Q: The target is a serine-threonine protein phosphatase from Vibrio ishigakensis, possibly just one domain of it: MKRLLLMMPLLMSCVATGSSQLEDIAELRWEKRVFVIHSGEPKDVIALLKQNSYEIDDRHITWFVISDGQLQSNHVGEISSSFTRTALNDYFDSDYGVVLIGKDGGIKHRQNELELNTLFNKIDAMPMRRSEMRSREI

The starting design is a 68-residue minibinder: DIFAEVIAALRQSGNPTLRRLGRRLLAVANEDTPEARRARRELMDQIPREMREQGMDPSALFRDERPQ

This is the structural model for those sequences.
Amino acid sequence: MKRLLLMMPLLMSCVATGSSQLEDIAELRWEKRVFVIHSGEPKDVIALLKQNSYEIDDRHITWFVISDGQLQSNHVGEISSSFTRTALNDYFDSDYGVVLIGKDGGIKHRQNELELNTLFNKIDAMPMRRSEMRSREI
Amino acid sequence: DIFAEVIAALRQSGNPTLRRLGRRLLAVANEDTPEARRARRELMDQIPREMREQGMDPSALFRDERPQ
Repeated sequence: MKRLLLMMPLLMSCVATGSSQLEDIAELRWEKRVFVIHSGEPKDVIALLKQNSYEIDDRHITWFVISDGQLQSNHVGEISSSFTRTALNDYFDSDYGVVLIGKDGGIKHRQNELELNTLFNKIDAMPMRRSEMRSREI
Repeated sequence: DIFAEVIAALRQSGNPTLRRLGRRLLAVANEDTPEARRARRELMDQIPREMREQGMDPSALFRDERPQ
């Protein structure tokens, strides 16, 4: 009885470390740039994103495609069930669109429909991105 | 790697508080755990606050802004 009670605090500590689910885009701050996409045509959007996965990974981009309350992403890891509603509430007002979020967490650009080359050009002009490219080319 | 550039700049600083923050960021820079990611995020938020308190402009290191 006493030995089982002492083990309960340790299990509570382990449970605390188990909450590694991504709950909010803000948790990616300083790690990733983010595309948040609300689309009625998710298959075409996701196909385009996957076709450009090298360029997306090279720019440290995590993307989220939301359609009819369903979420798809290139995020590695678990995503909280509340993430989609939070992202919709934070970045959209029931309209479709595309939002580019910088590593500092700020909204940098918006589009009505996904135009990848425009987003890559915006990112490549950012001072932090230009510094990343210089460091890697050595 | 943005952390490597910030670490390098802080380690070269003449300010001992900023150098210490650079060492702390280095210690967690390469771990892929929730705790390390949180620690890096907290340090990356703390560093520009400390720079401003010291009368320095952090925008040279922390610019992921739209071009003009």

How does it sit on the target?

A: The prediction cannot place it with confidence. All structures and outcomes here are computed, and none has been confirmed by experiment. Each mutant is compared with the baseline, the best design so far.

Q: Is the A60P mutant predicted to bind the target worse?

A: No, far better, and it becomes the baseline. The binder now takes a definite position, yet its Pro60, in a loop, makes no consistent target contact. Contacts don't explain the gain, though proline restricts the backbone and may help shape the loop.

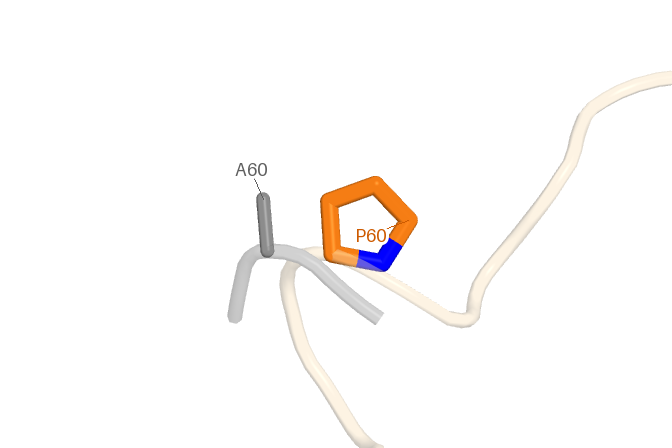
A60P, with the old side chain gray and the new one orange; target residues, blue in close-ups, are too distant to appear here. Throughout, dashed lines are the polar contacts of just the one model drawn; some don't hold up in repeat predictions, and the text doesn't count them.

Q: Is I2W/D45Y expected to be a poorer binder than the baseline?

A: Yes, much poorer, with no reliable placement. In the baseline, binder Ile2 in helix 1 rests against target Met128, while Asp45 in helix 3 forms a salt bridge with target Arg29 and a hydrogen bond with Trp30. Tryptophan may be too bulky, and tyrosine lacks the charge, but either could be responsible.

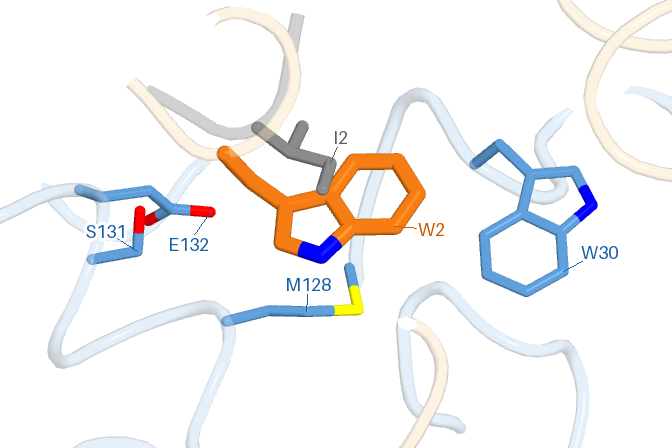
I2W beside target Trp30, Met128, Ser131 and Glu132.

Q: Weaker or stronger in the prediction: the binder with E5T/E65W?

A: Much weaker, and its position becomes uncertain. Binder Glu5 in helix 1 pairs with target Arg134 and hydrogen-bonds to Ser131, and Glu65 in the binder's loop pairs with target Lys108. The mutant removes both charges at once, so the substitutions cannot be judged separately.

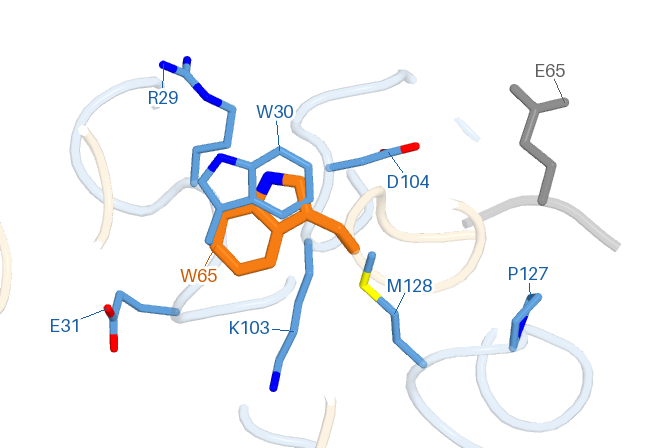
E65W laid onto the baseline's pose, with target residues including Trp30, Lys103, Asp104 and Met128.

Q: Does R37I, as modelled, bind less well than the baseline?

A: Yes, far less well. Binder Arg37 in helix 3 lies against target Glu31, and with isoleucine no clear binding arrangement emerges. A long, positive side chain plausibly suits that acidic neighbour better than a branched hydrocarbon.

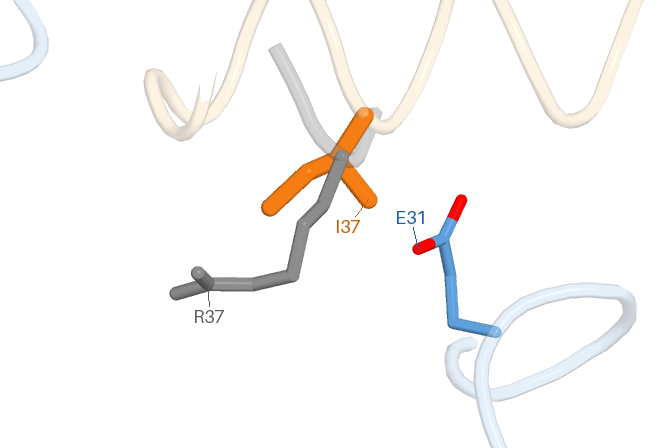
R37I beside target Glu31.

Q: Is D64V expected to bind worse?

A: Yes, far worse. In the binder's loop, Asp64 nestles against target Asp104, Met126 and Met128. Its backbone hydrogen-bonds to Asp104 and Lys108, and its side chain to the Met128 backbone. Valine keeps only Met128, through packing and a backbone hydrogen bond, while binder Glu65 swaps target Lys108 for Arg33 and Lys103. The loop seems to rearrange without aspartate's polar anchor.

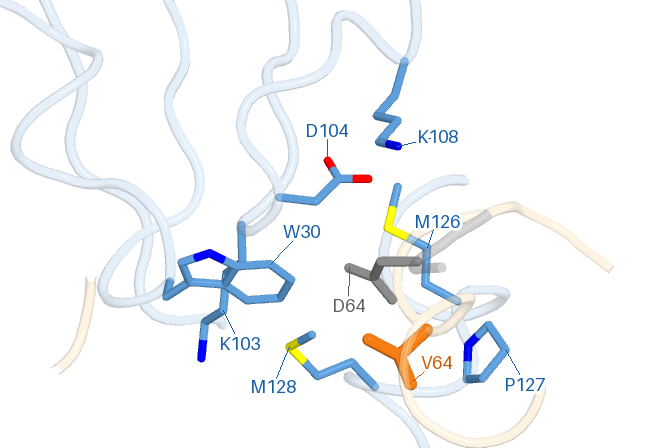
D64V among target residues including Asp104, Lys108, Met126 and Met128.

Q: Is M44A/D45Y a poorer binder in the prediction?

A: Yes, much poorer, and it cannot be placed reliably. Binder Met44 and Asp45, in helix 3, both meet target Trp30, and Asp45 also pairs with target Arg29. Alanine offers less hydrophobic surface, and tyrosine cannot make the salt bridge. D45Y is now common to two large losses, which is suggestive, but neither isolates it.

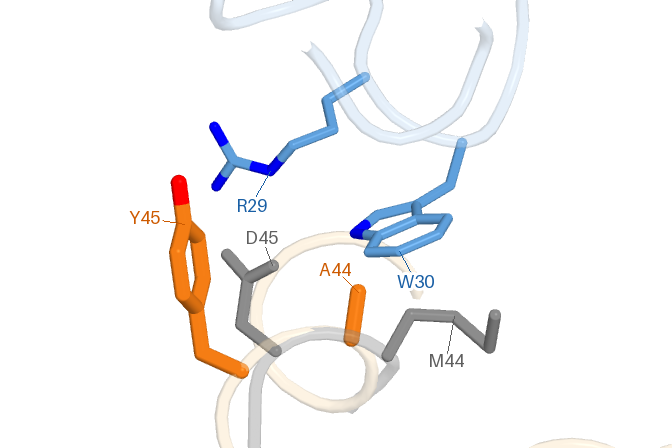
M44A/D45Y laid onto the baseline's pose, beside target Arg29 and Trp30.

Q: Is predicted binding weaker or stronger with R41Y?

A: Much weaker. Binder Arg41, also in helix 3, lies along target Glu27 and hydrogen-bonds to its backbone. The mutant has no settled position, perhaps because a rigid ring cannot reproduce arginine's reach and bonding geometry.

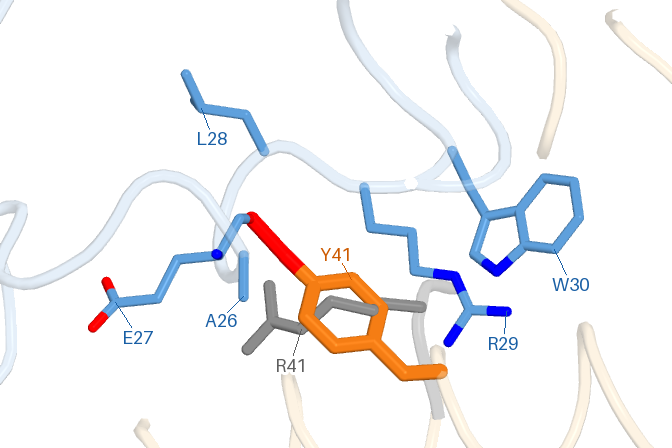
R41Y with target residues Ala26 through Trp30.

Q: Does R63N/R66P bind less well, as computed?

A: No, better, and both substitutions join the baseline. The two loop arginines only graze the target around Pro127. Now the binder shifts: its Asn63 rests on target Pro127 and bonds backbone to backbone with Met128, while its Pro66 fits against target Lys108, Lys122 and Met126. Binder Asp64 trades target Asp104 and Lys108 for a salt bridge with Arg33 and a hydrogen bond to the Lys103 backbone. Closer packing and less positive charge near the lysines may both help, though neither substitution can take sole credit.

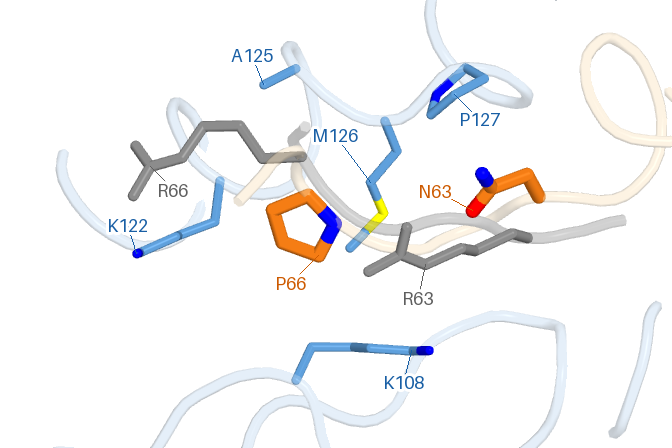
R63N/R66P with target Lys108, Lys122, Ala125, Met126 and Pro127.

Q: Is D1S/E65S predicted to bind worse?

A: No, better, so both are carried forward. Binder Glu65 pairs with target Lys108 but sits near the like-charged Asp104. Ser65 holds that lysine through a hydrogen bond, presumably without the repulsion, and binder Glu5 gains packing against target Ser131. Binder position 1 has no lasting contact either way, although D1S may still contribute.

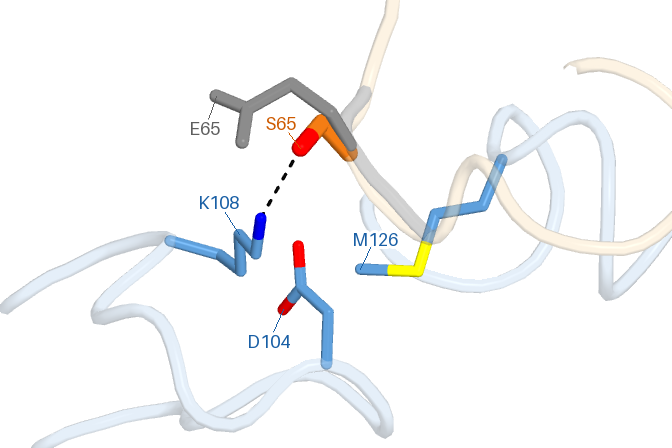
E65S with target Asp104, Lys108 and Met126.

Q: Is L61M modelled as a poorer binder?

A: No, an equivalent one, and the baseline stays. Leu61 in the binder's loop just brushes target Met128 and Ser131, and methionine brushes only Met128. Binder Glu5 loses its packing against target Ser131 at no evident cost. Such a marginal site seems to accept either side chain.

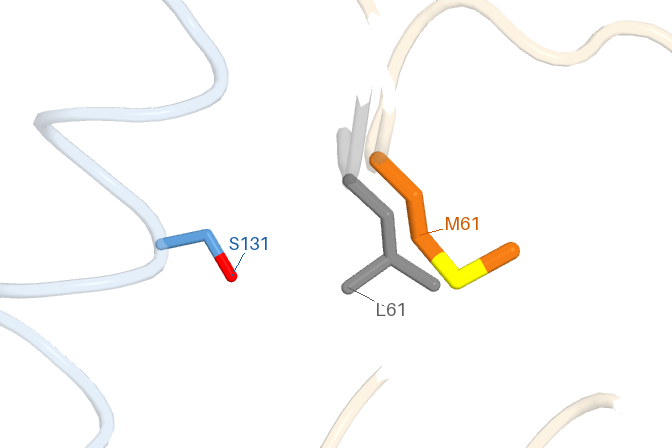
L61M beside target Ser131.

Q: Weaker or stronger, as computed: the binder with L61I/P66K?

A: Much weaker. Binder position 61 stays marginal, but Lys66 gives up proline's packing and only skims target Met126. Binder Glu5 again loses packing against target Ser131. Repulsion from target Lys108 and Lys122 is a plausible cause, though L61I may share the blame.

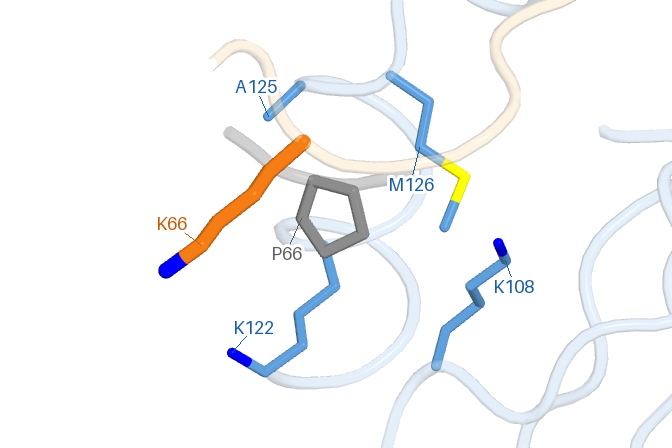
P66K with target Lys108, Lys122, Ala125 and Met126.

Q: Does D64S bind less well in the prediction?

A: Yes, far less well. Serine hydrogen-bonds to target Asp104 and Lys108 but loses aspartate's hold on Arg33, Lys103, Met126 and Met128. Binder Asn63 also loses its backbone bond to target Met128, and a salt bridge from binder Glu5 to target Arg134 doesn't compensate. With valine also losing, the site appears to need the carboxylate itself.

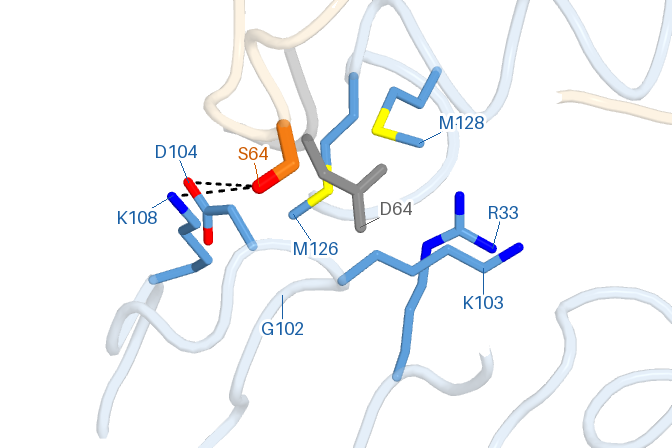
D64S among target residues including Arg33, Lys103, Asp104 and Lys108.

Q: Is F3N expected to bind worse?

A: No, about equally, and it isn't kept. Binder Phe3 in helix 1 leans on target Glu31, whereas asparagine hydrogen-bonds to target Ser131 and Ser135 and touches Glu132. Binder Ile2 loses packing while Glu5 gains a salt bridge with target Arg134, so gains and losses may cancel.

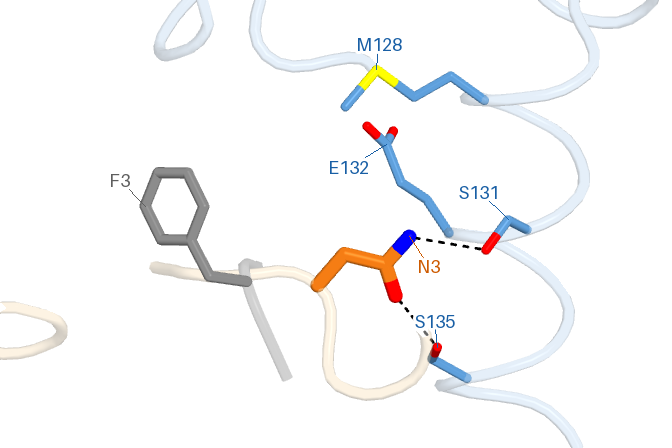
F3N, with the old binder laid onto the new pose, near target Met128, Ser131, Glu132 and Ser135.

Q: Is P66E a poorer binder, as modelled?

A: No, a comparable one, and proline stays. Glutamate gives up packing against target Lys108 and Met126 but forms a salt bridge with Lys122. Favorable charge apparently makes up for the looser fit.

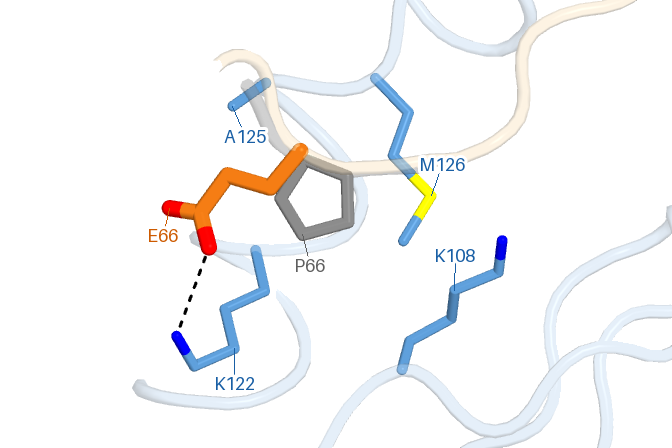
P66E with target Lys108, Lys122, Ala125 and Met126.

Q: Weaker or stronger in the prediction: the binder with E5L?

A: Stronger, and it becomes the baseline. Binder Glu5 hydrogen-bonds to target Ser131 and Ser135; leucine instead lies against both and Glu132. Binder Ile2 moves from target Glu31 and His60 to Met128. Even a polar helix offers surface to cover, and removing a negative charge near target Glu132 may help too.

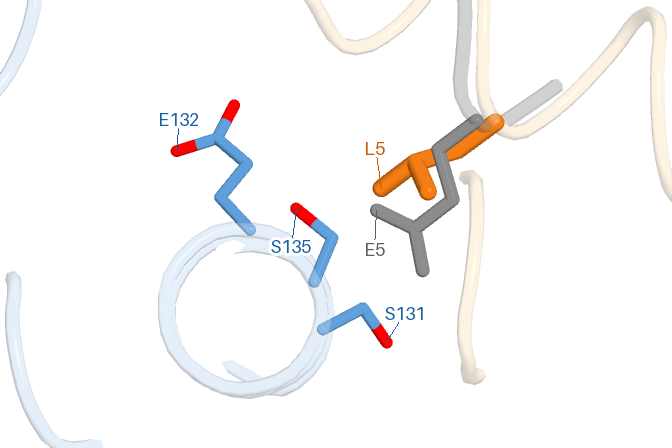
E5L with target Ser131, Glu132 and Ser135.

Q: Does L61I/S65Q bind less well, as computed?

A: Yes, less well. Binder Gln65 meets target Lys108 much as serine does, and binder Ile61 grazes target Met128 like leucine. The contacts don't account for the loss or show which substitution causes it.

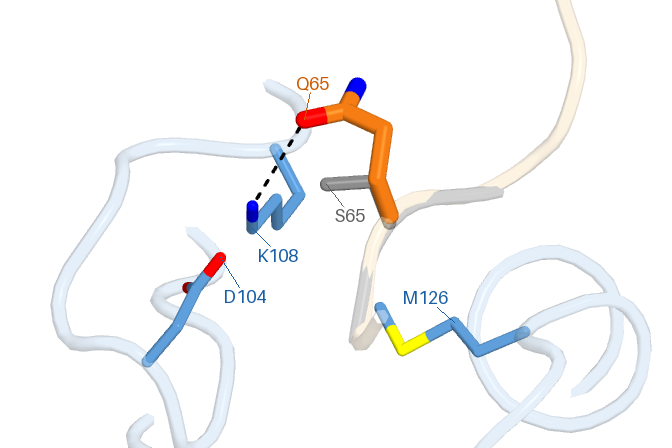
S65Q with target Asp104, Lys108 and Met126.

Q: Is F62L predicted to bind worse?

A: No, about the same, and the baseline stands. Phe62 in the binder's loop rests against target Trp30, while leucine only just reaches Trp30 and Met128. That aromatic contact seems dispensable.

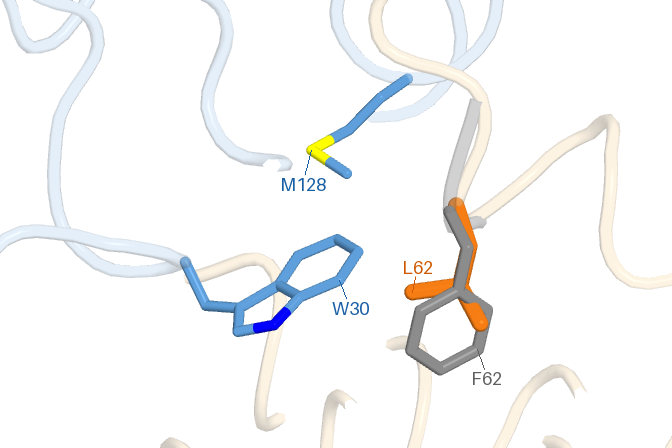
F62L beside target Trp30 and Met128.

Q: Is P66F expected to be a poorer binder?

A: Yes, poorer. Phenylalanine still meets target Lys108 and Lys122 but loses Met126, while binder Asp64 gains contact with target Gly102. The ring supplies neither proline's backbone constraint nor glutamate's compensating charge, which may explain the drop.

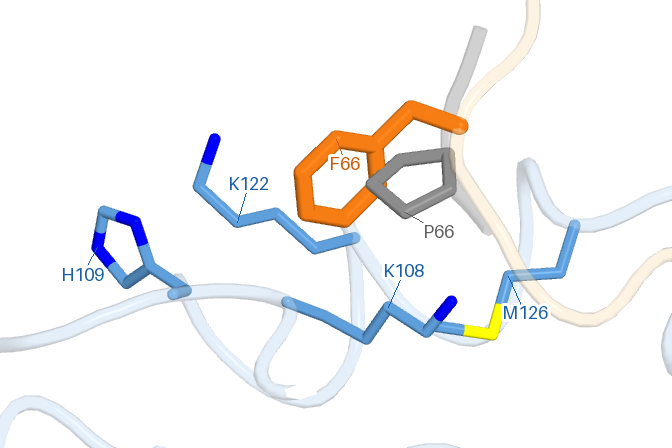
P66F with target Lys108, His109, Lys122 and Met126.

Q: Which design is best overall?

A: The one carrying D1S/E5L/A60P/R63N/E65S/R66P, predicted to bind far better than the start, with a confidently modelled interface: SIFALVIAALRQSGNPTLRRLGRRLLAVANEDTPEARRARRELMDQIPREMREQGMDPSPLFNDSPPQ

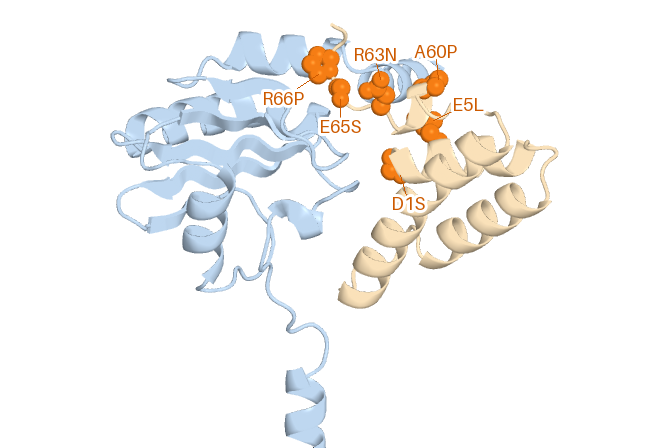
The final complex, with the target pale blue, the binder pale orange and side chains that differ from the start as orange spheres.

Q: What does this target want from a binder?

A: The predictions favor a closely fitted loop near the binder's C-terminus, anchored by Asp64 against target Arg33 and the Lys103 backbone. Around that anchor they favor Pro60, probably for shape, and Pro66 against target Lys108, Lys122 and Met126, with glutamate an equal alternative at 66. Binder Asn63 and Ser65 add hydrogen bonds to target Met128 and Lys108, though each arrives with another substitution.

In the binder's helix 3, they favor keeping Arg37 and Arg41, along with Met44 and Asp45 as hydrophobic and acidic partners for target Trp30 and Arg29. In helix 1, they favor Leu5 against the target helix around Ser131. Binder positions 3, 61 and 62 tolerate asparagine, methionine and leucine respectively.

They argue against valine or serine at binder position 64, isoleucine at 37, tyrosine at 41 and phenylalanine at 66. Less certainly, because the evidence comes from paired substitutions, they also disfavor tyrosine at 45, isoleucine at 61 and a positive charge at 66.